A minibinder against an SRPBCC family protein

This site on an SRPBCC family protein poses a mixed chemical problem. Its loops display prolines, a valine and a methionine close to acidic side chains, and beside them runs a helix bearing glycine, alanine and glutamine. A binder has to cover the nonpolar surface without stripping water from polar groups and leaving them unpaired.

The target sequence is MKNHDVQSVNIAASPEKVFDYIAKPENLPNWTRAFKKADQKSALLITPEGELQIDLETRVDANSGTIDWYMTMPDGTVGTAFSRVTEDGDGQAIYSFVLMAPPVPLEMVEGALSAQIGQLADELKKLQQILN

The starting binder, 83 residues long, is MSTEEKLRELDELIERVIGRNIPSLAAFTQPALNGAAEEIIKYMARRFGAEIVNRVLERYPTTYSIKRLREIMESLREAIAAQ

Predicted complex (target, then binder):
Amino acid sequence: MKNHDVQSVNIAASPEKVFDYIAKPENLPNWTRAFKKADQKSALLITPEGELQIDLETRVDANSGTIDWYMTMPDGTVGTAFSRVTEDGDGQAIYSFVLMAPPVPLEMVEGALSAQIGQLADELKKLQQILN
Amino acid sequence: MSTEEKLRELDELIERVIGRNIPSLAAFTQPALNGAAEEIIKYMARRFGAEIVNRVLERYPTTYSIKRLREIMESLREAIAAQ
């Protein structure tokens, strides 16, 4: 099984509009399943155990169109996600997302990643609906 | 595998999966946690026997929490020890 997944969607909006929306952490709750709130420094995650406060760093580069997230858990463990907005050749956007396997025991990885792949597909579709 | 070998392997698995309060599990959405739990359950069925695992699971819903996964694994340990 791969330790990652890559998905993309076409969005019928300018790359700049798409980038600006995604780059604002406060918009994460609008299209993602896990985020209840987010700002420039932190986020509140929705989990089966309740709400979990984490540190959130959003690293952006408008010239390359990249938006990457570094999510630091209370014990210092860092989760990551990487994404990019690319021009599609006709003035609209392609948004691509690299989903990384979570740092859990090998016996759990396949089940966790498989579920997260399905969640990402739904999230990207919702993002497309918002921005089209 | 003998009963003693099964118990040793299960104790090691419990320690790896839930014995250290893995922070990444605590951050999962419900579907991701369910997926992780289901994979561990499949692993245990292959390693320790599908019939004994299924008997343990009869007492539990299929929506998982870290606490419920721990309870399932500990119940399996007790069931294996009683054989």
């Amino acid at each position: 099984m791969k330790n990652h997944d890559v998905q993309s969607v076409n969005i019928a909006a300018s790359p700049e509009k798409v980038f600006d929306y995604i780059a604002k952490p406060e918009n994460l709750p609008n299209w993602t399943r896990a985020f209840k709130k987010a700002d420039q420094k932190s986020a509140l995650l929705i989990t089966p155990e309740g709400e979990l406060q984490i540190d959130l760093e959003t690293r952006v580069d408008a010239n390359s169109g990249t938006i990457d997230w570094y999510m630091t858990m209370p014990d210092g463990t860092v989760g990551t996600a990487f994404s990019r907005v690319t021009e599609d050749g006709d003035g609209q956007a392609i948004y691509s997302f690299v989903l990384m396997a979570p740092p859990v025991p090998l016996e759990m990885v396949e089940g966790a990643l498989s579920a997260q792949i399905g969640q990402l597909a739904d999230e990207l579709k919702k993002l497309q609906q918002i921005l089209n | 595998m003998s009963t003693e070998e099964k118990l040793r392997e299960l104790d090691e698995l419990i320690e790896r999966v839930i014995g250290r309060n893995i922070p990444s599990l605590a951050a999962f959405t419900q579907p991701a946690l369910n997926g992780a739990a289901e994979e561990i359950i499949k692993y245990m069925a292959r390693r320790f026997g599908a019939e004994i695992v299924n008997r343990v699971l009869e007492r539990y819903p299929t929506t998982y929490s870290i606490k419920r996964l721990r309870e399932i694994m500990e119940s399996l340990r007790e069931a294996i020890a009683a054989q």

All structures and outcomes here come from a structure prediction model, and none has been tested by experiment. Each mutant is compared with its parent, the best design so far.

Mutant 1 has asparagine in place of the binder's Phe28, isoleucine in place of Ala36 and arginine in place of Glu39. Phe28, in a loop, touches target Pro102, Val104 and Ala112. The other two, in helix 2, touch target Met108, and Glu39 lies near the like-charged Glu110. The mutant ranks worse. The model cannot place it reliably. Lost nonpolar contact at 28 or crowding at 36 could be responsible.

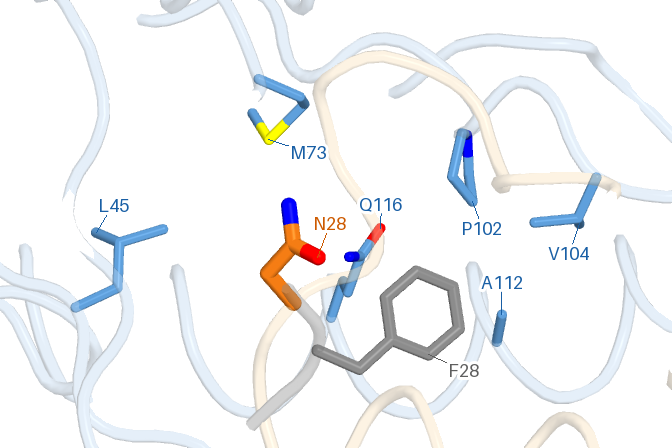
Asparagine (orange) in place of Phe28 (gray), overlaid on the parent's pose, with target Pro102, Val104 and Ala112 (blue). Dashes in these pictures mark polar contacts in a single prediction; only those that persist from model to model count as bonds in the text.

Mutant 2 puts valine in place of Arg16, leucine in place of Pro31 and valine in place of Ala32. Arg16, in helix 1, forms a salt bridge with target Glu107. In helix 2, Pro31 rests against target Arg33 and Gln119, while Ala32 grazes the target helix. Computed binding goes down. No dependable complex emerges, though valine cannot preserve a salt bridge, which may contribute.

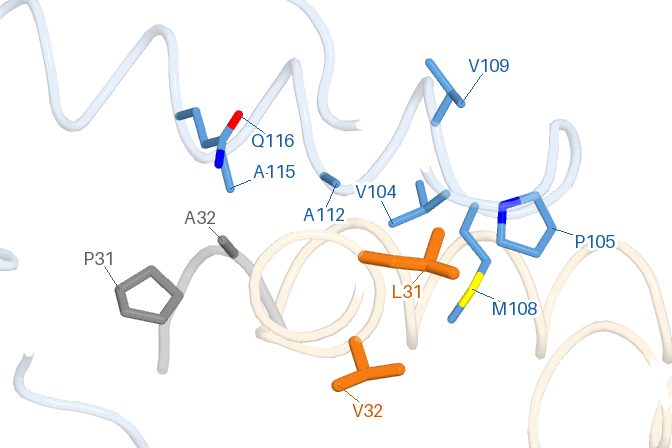
Leucine in place of Pro31 and valine in place of Ala32, overlaid on the parent's pose, with target Met108, Ala112, Ala115 and Gln116.

Mutant 3 has only proline in place of Ala32, which lightly touches target Ala112, Ala115, Gln116 and Gln119. The predicted effect is negative. The binding geometry becomes uncertain. Proline lacks a backbone amide hydrogen and, directly after Pro31, may distort the beginning of helix 2.

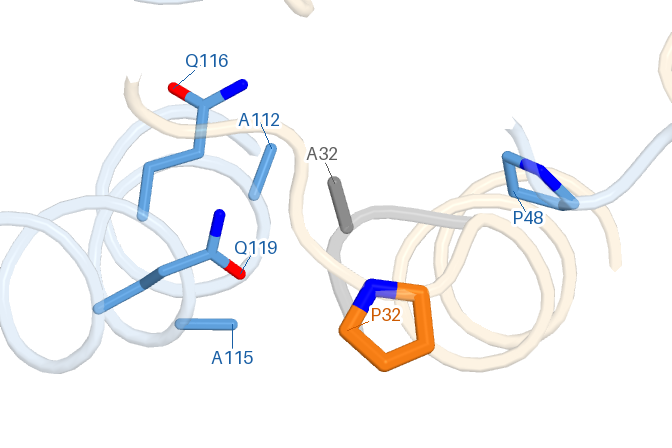
Proline in place of Ala32, with target Ala112, Ala115, Gln116 and Gln119.

Mutant 4 combines phenylalanine in place of Thr29, isoleucine in place of Ala32 and serine in place of Gly35. The loop residue Thr29 touches target Ala34 and hydrogen bonds to Gln119, while Ala32 and Gly35 skim the target helix. By the model, this mutant is less likely to bind. Its position is unresolved, leaving the missing threonine hydroxyl and the added bulk as possible causes.

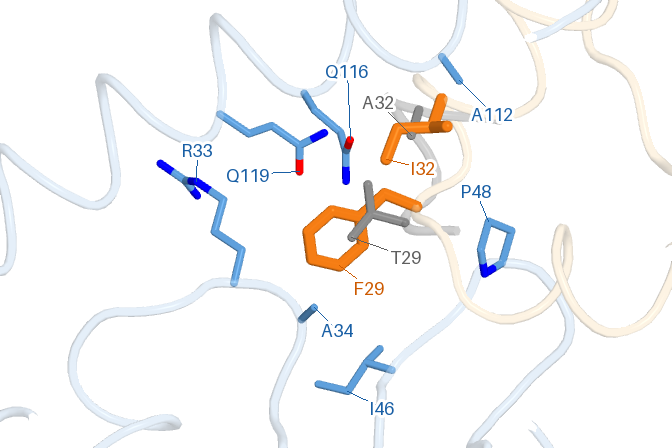
Phenylalanine in place of Thr29 and isoleucine in place of Ala32, with target Ala34, Ala112 and Gln119.

Mutant 5 carries leucine in place of Ile40, a helix 2 residue lying against target Glu107 and Met108. Computed binding goes up sharply, and this becomes the parent. Leu40 still touches Met108, and its backbone hydrogen bonds to that of Glu107. Binder Glu39 gains contact with Glu107 and hydrogen bonds to the backbone of target Glu110 and Gly111. Moving the side chain's branch away from the main chain probably lets helix 2 settle more snugly.

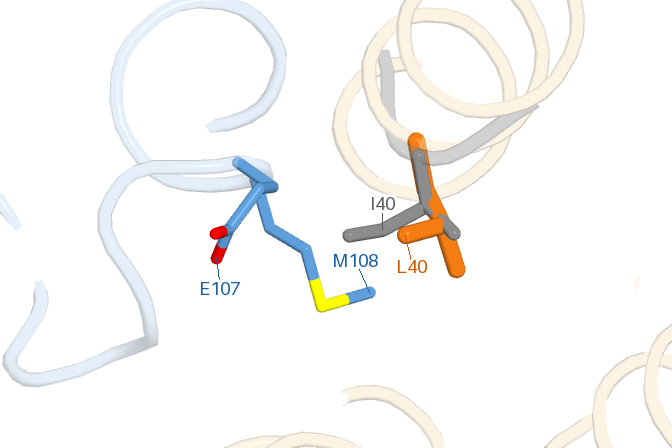
Leucine in place of Ile40, with target Glu107 and Met108.

Mutant 6 has serine in place of Pro31, which meets target Arg33 and Gln119, and tyrosine in place of Leu40, the partner of Glu107 and Met108. It ranks far worse. The model finds no convincing arrangement. Tyrosine may be too large where even a change of branching matters, although losing the rigid proline could also hurt.

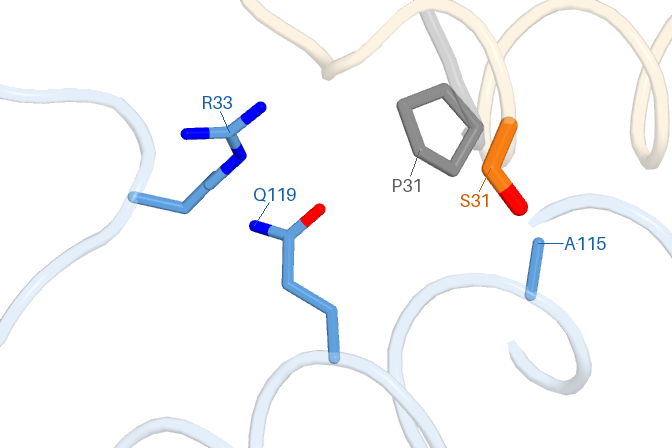
Serine in place of Pro31, with target Arg33, Ala115 and Gln119.

Mutant 7 puts serine in place of Glu39 and aspartate in place of Ser75. Glu39 hydrogen bonds to the target backbone from Val109 to Gly111, close to the acidic Glu110. Binder Ser75, in helix 4, has no lasting target contact. The pair is predicted to be advantageous and is carried forward. Ser39 retains the Met108 contact and the Gly111 bond, position 75 stays off the interface, and binder Ile66 loses a backbone hydrogen bond to target Glu49. Relief of charge repulsion plausibly outweighs the lost bonds, though neither substitution is tested alone.

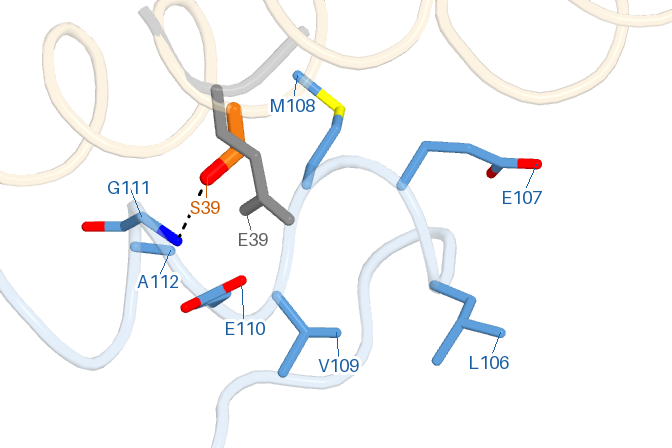
Serine in place of Glu39, with target Met108, Glu110 and Gly111.

Mutant 8 has leucine in place of Asn21, which sits in helix 1 against target Pro105. The substitution is predicted to be damaging. Leu21 makes no persistent contact with the target, suggesting that its shape fits poorly despite the nonpolar proline nearby.

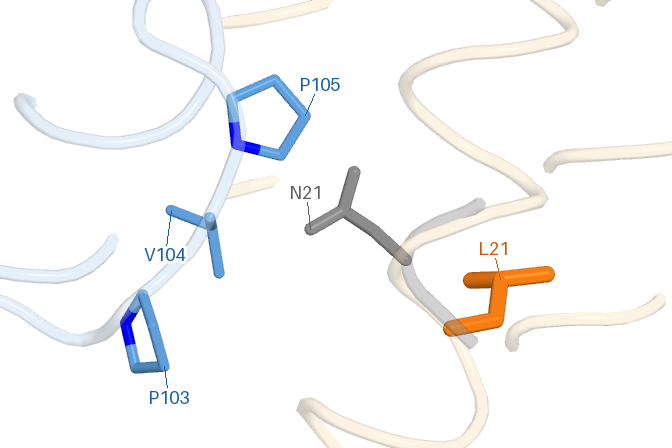
Leucine in place of Asn21, with target Pro103, Val104 and Pro105.

Mutant 9 sets phenylalanine in place of Gln30, a helix 2 residue resting on target Pro48. Computed binding falls. Phe30 also touches Pro48, and binder Ile66 comes against target Glu49, so the contacts do not explain the decline.

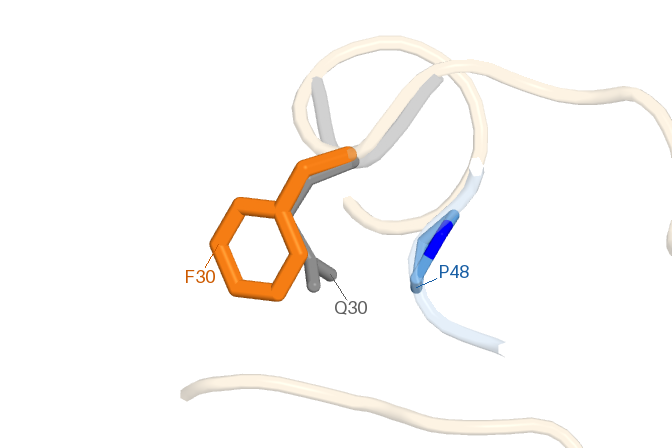
Phenylalanine in place of Gln30, with target Pro48.

Mutant 10 has serine in place of Asn21, the neighbor of target Pro105. It ranks better and takes over as parent. Ser21 keeps that contact, and binder Arg16 now reaches Pro105 too. Unlike leucine, the small serine may give the target loop room to approach helix 1.

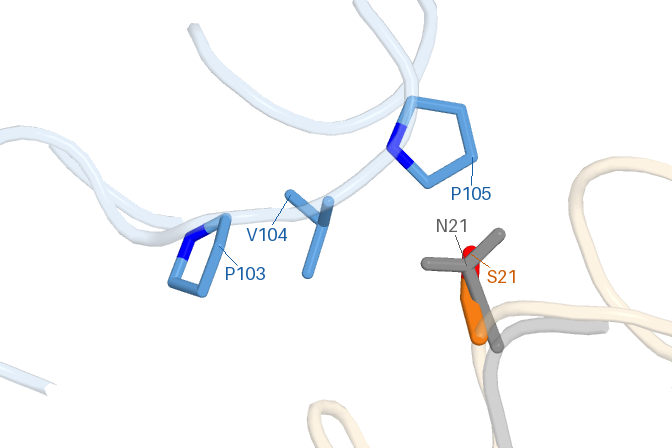
Serine in place of Asn21, with target Pro103, Val104 and Pro105.

Mutant 11 carries isoleucine in place of Leu25, which leans from helix 1 onto target Met108. The substitution is predicted to be tolerated, with essentially no change, and the parent stays. Ile25 makes the same contact, so branching seems to matter less here than at position 40.

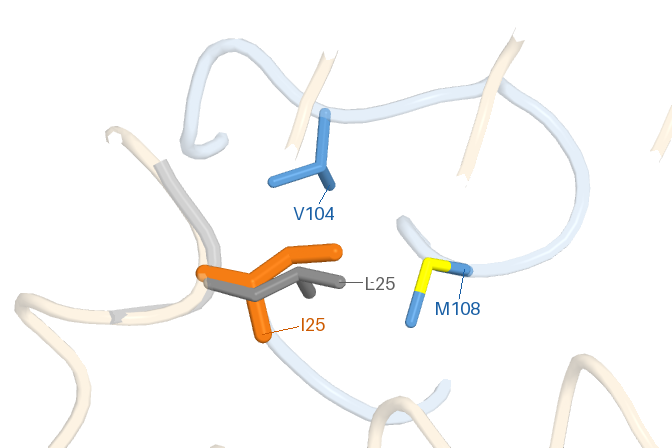
Isoleucine in place of Leu25, with target Val104 and Met108.

Mutant 12 pairs alanine in place of Leu13 with tyrosine in place of Gly35. Leu13, in helix 1, lies against target Glu107, and Gly35 just brushes Gly111 and Ala112. The predicted effect is strongly negative. No reliable complex forms in the model. A ring at 35 could wedge the helices apart, while alanine at 13 would offer Glu107 less cover.

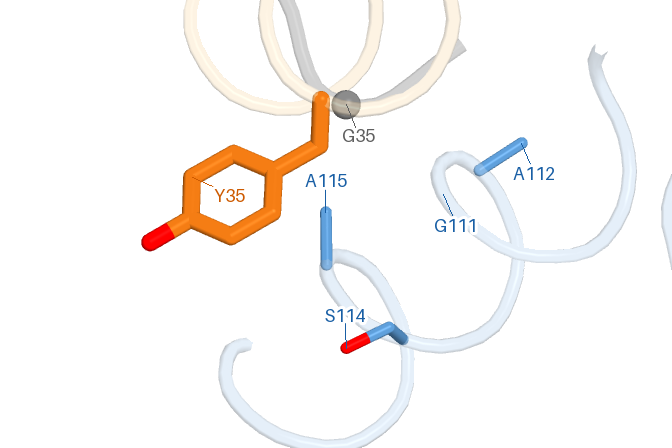
Tyrosine in place of Gly35, with target Gly111, Ala112 and Ala115.

Mutant 13 has glutamine in place of Ser24, leucine in place of Phe28 and histidine in place of Tyr43. Ser24, in helix 1, hydrogen bonds to the backbone of target Pro103. Phe28 covers Pro102, Val104 and Ala112, and Tyr43, in helix 2, meets Glu107. The model finds this mutant more likely to bind, and all three substitutions pass into the parent. Gln24 hydrogen bonds to target Asp75 and touches Thr77 and Pro103. Leu28 keeps Pro102 and Val104, and His43 keeps Glu107. Binder Leu25 and Pro31 gain contact with Val104 and Gln119 respectively, while Arg16 leaves Pro105 and Thr29 leaves target Arg33. Glutamine's longer reach may help, but its share cannot be separated.

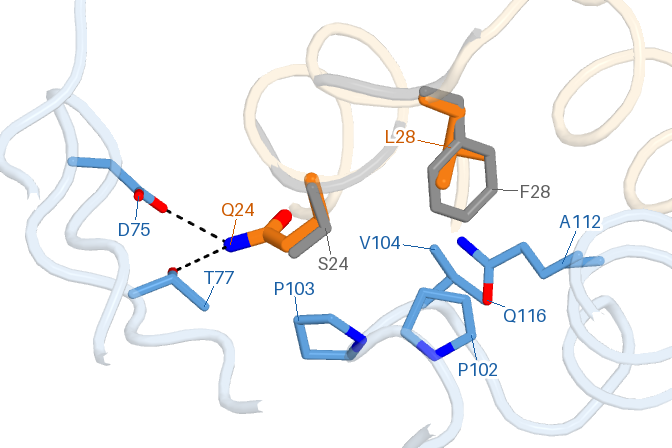
Leucine in place of Phe28 and glutamine in place of Ser24, with target Asp75, Thr77, Pro102, Pro103 and Val104.

Mutant 14 puts glutamate in place of Ser21, which touches target Pro105, and isoleucine in place of Gly35, opposite Gly111 and Ala112. Computed binding drops steeply. Glu21 has no stable partner, and Ile35 presses on target Gly111 and Ala115. Some contacts appear elsewhere, but binder Gln24 loses its bond to target Asp75, Pro31 leaves Gln119 and Ser39 leaves Met108. Bulk at 35 may shift the whole binder, compounding the loss at 21.

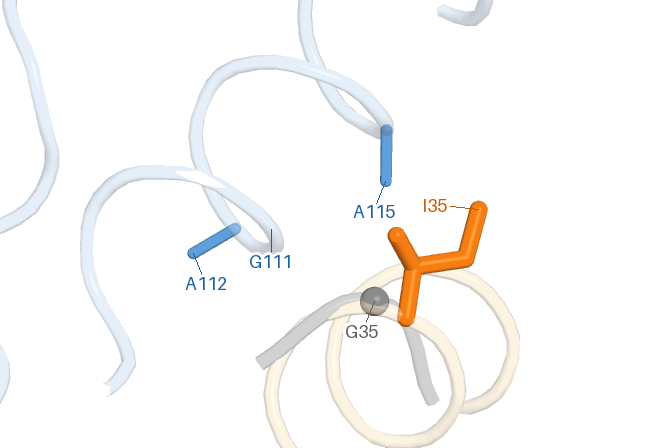
Isoleucine in place of Gly35, with target Gly111, Ala112 and Ala115.

Mutant 15 has valine in place of Leu25, which spans target Val104 and Met108, and leucine in place of Ala32, which skims the target helix. It ranks worse than the parent. Val25 reaches only Met108. Leu32 meets Ala115, Gln116 and Gln119, while binder Pro31 loses Gln119. The added contacts at 32 apparently fail to repay those lost nearby.

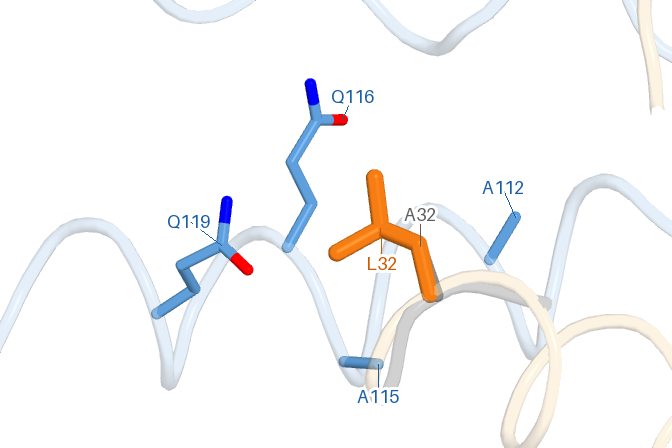
Leucine in place of Ala32, with target Ala112, Ala115, Gln116 and Gln119.

Mutant 16 carries histidine in place of Leu13, which lies alongside target Glu107. The predicted effect is negative. His13 hydrogen bonds to Glu107, and binder Arg16 regains target Pro105. A hydrogen bond that competes with water may be worth less than leucine's nonpolar packing.

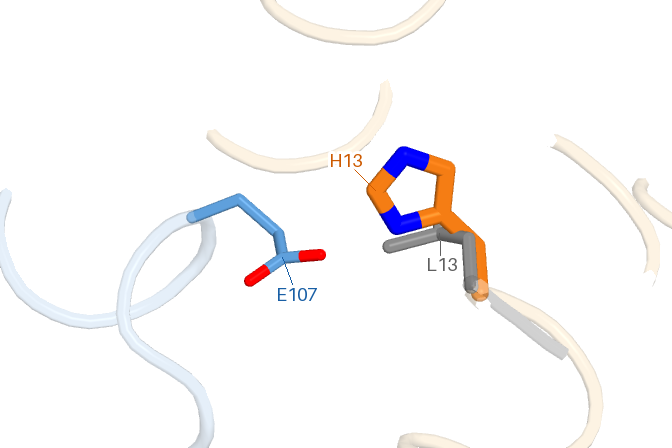
Histidine in place of Leu13, with target Glu107.

Mutant 17 combines glutamine in place of Ile18, lysine in place of Pro23 and glycine in place of Ala36. In helix 1, Ile18 has no regular target partner and Pro23 touches target Asp75. Ala36 sits against Met108 and Ala112. The combination is predicted to be severely damaging. The model cannot settle on a placement. Glycine removes a contacting methyl group and may loosen helix 2, while the other substitutions could disturb helix 1.

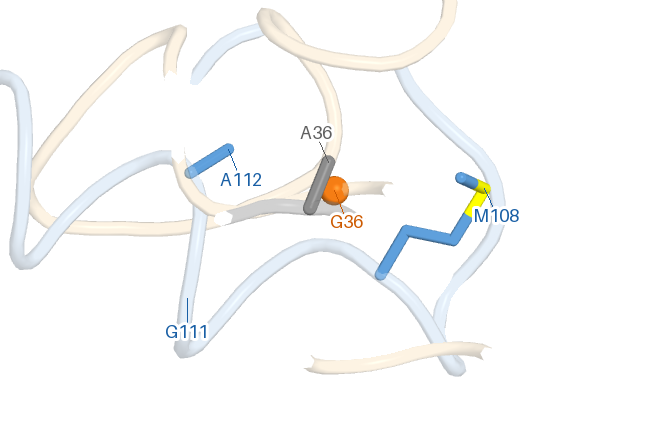
Glycine in place of Ala36, overlaid on the parent's pose, with target Met108, Gly111 and Ala112.

The best design overall is mutant 13, which ranks far better than the start and has a confidently predicted interface. It differs from the start by Ser21, Gln24, Leu28, Ser39, Leu40, His43 and Asp75.

Its sequence is MSTEEKLRELDELIERVIGRSIPQLAALTQPALNGAAESLIKHMARRFGAEIVNRVLERYPTTYSIKRLREIMEDLREAIAAQ

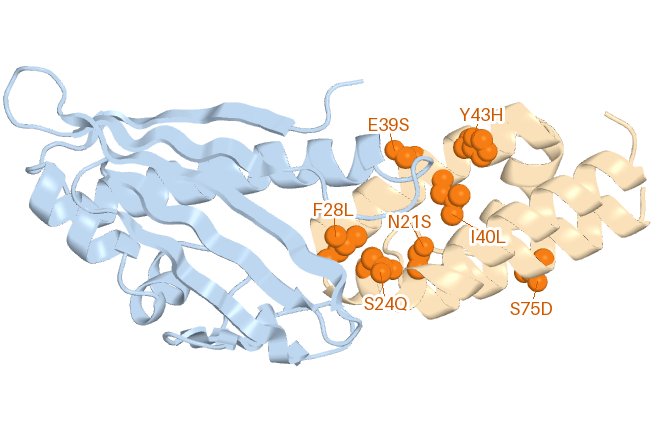
The whole final complex, with the target pale blue, the binder pale orange and side chains that differ from the start as orange spheres.

The predictions favor a binder that surrounds target Glu107 and Met108. Binder Val17, Leu25, Ala36 and Leu40 give the methionine an aliphatic setting, with leucine at 40 bringing the clearest gain and isoleucine acceptable at 25. The glutamate takes a salt bridge from Arg16, nonpolar packing from Leu13 and a ring at 43.

Around this center, the model prefers a small serine at 21 against target Pro105. It also favors combinations containing a neutral serine at 39 near target Glu110, a long polar side chain at 24 reaching target Asp75, and a nonpolar one at 28 over Pro102 and Val104. Binder Thr29 and Pro31 hold target Gln119, while Gln30 and Leu33 cover Pro48.

The predictions argue against enlarging binder Ala32 or Gly35, which face the target helix. Every mutant that does so ranks worse, although most carry other substitutions too. Histidine at 13, leucine at 21, phenylalanine at 30 and proline at 32 each lower computed binding on their own.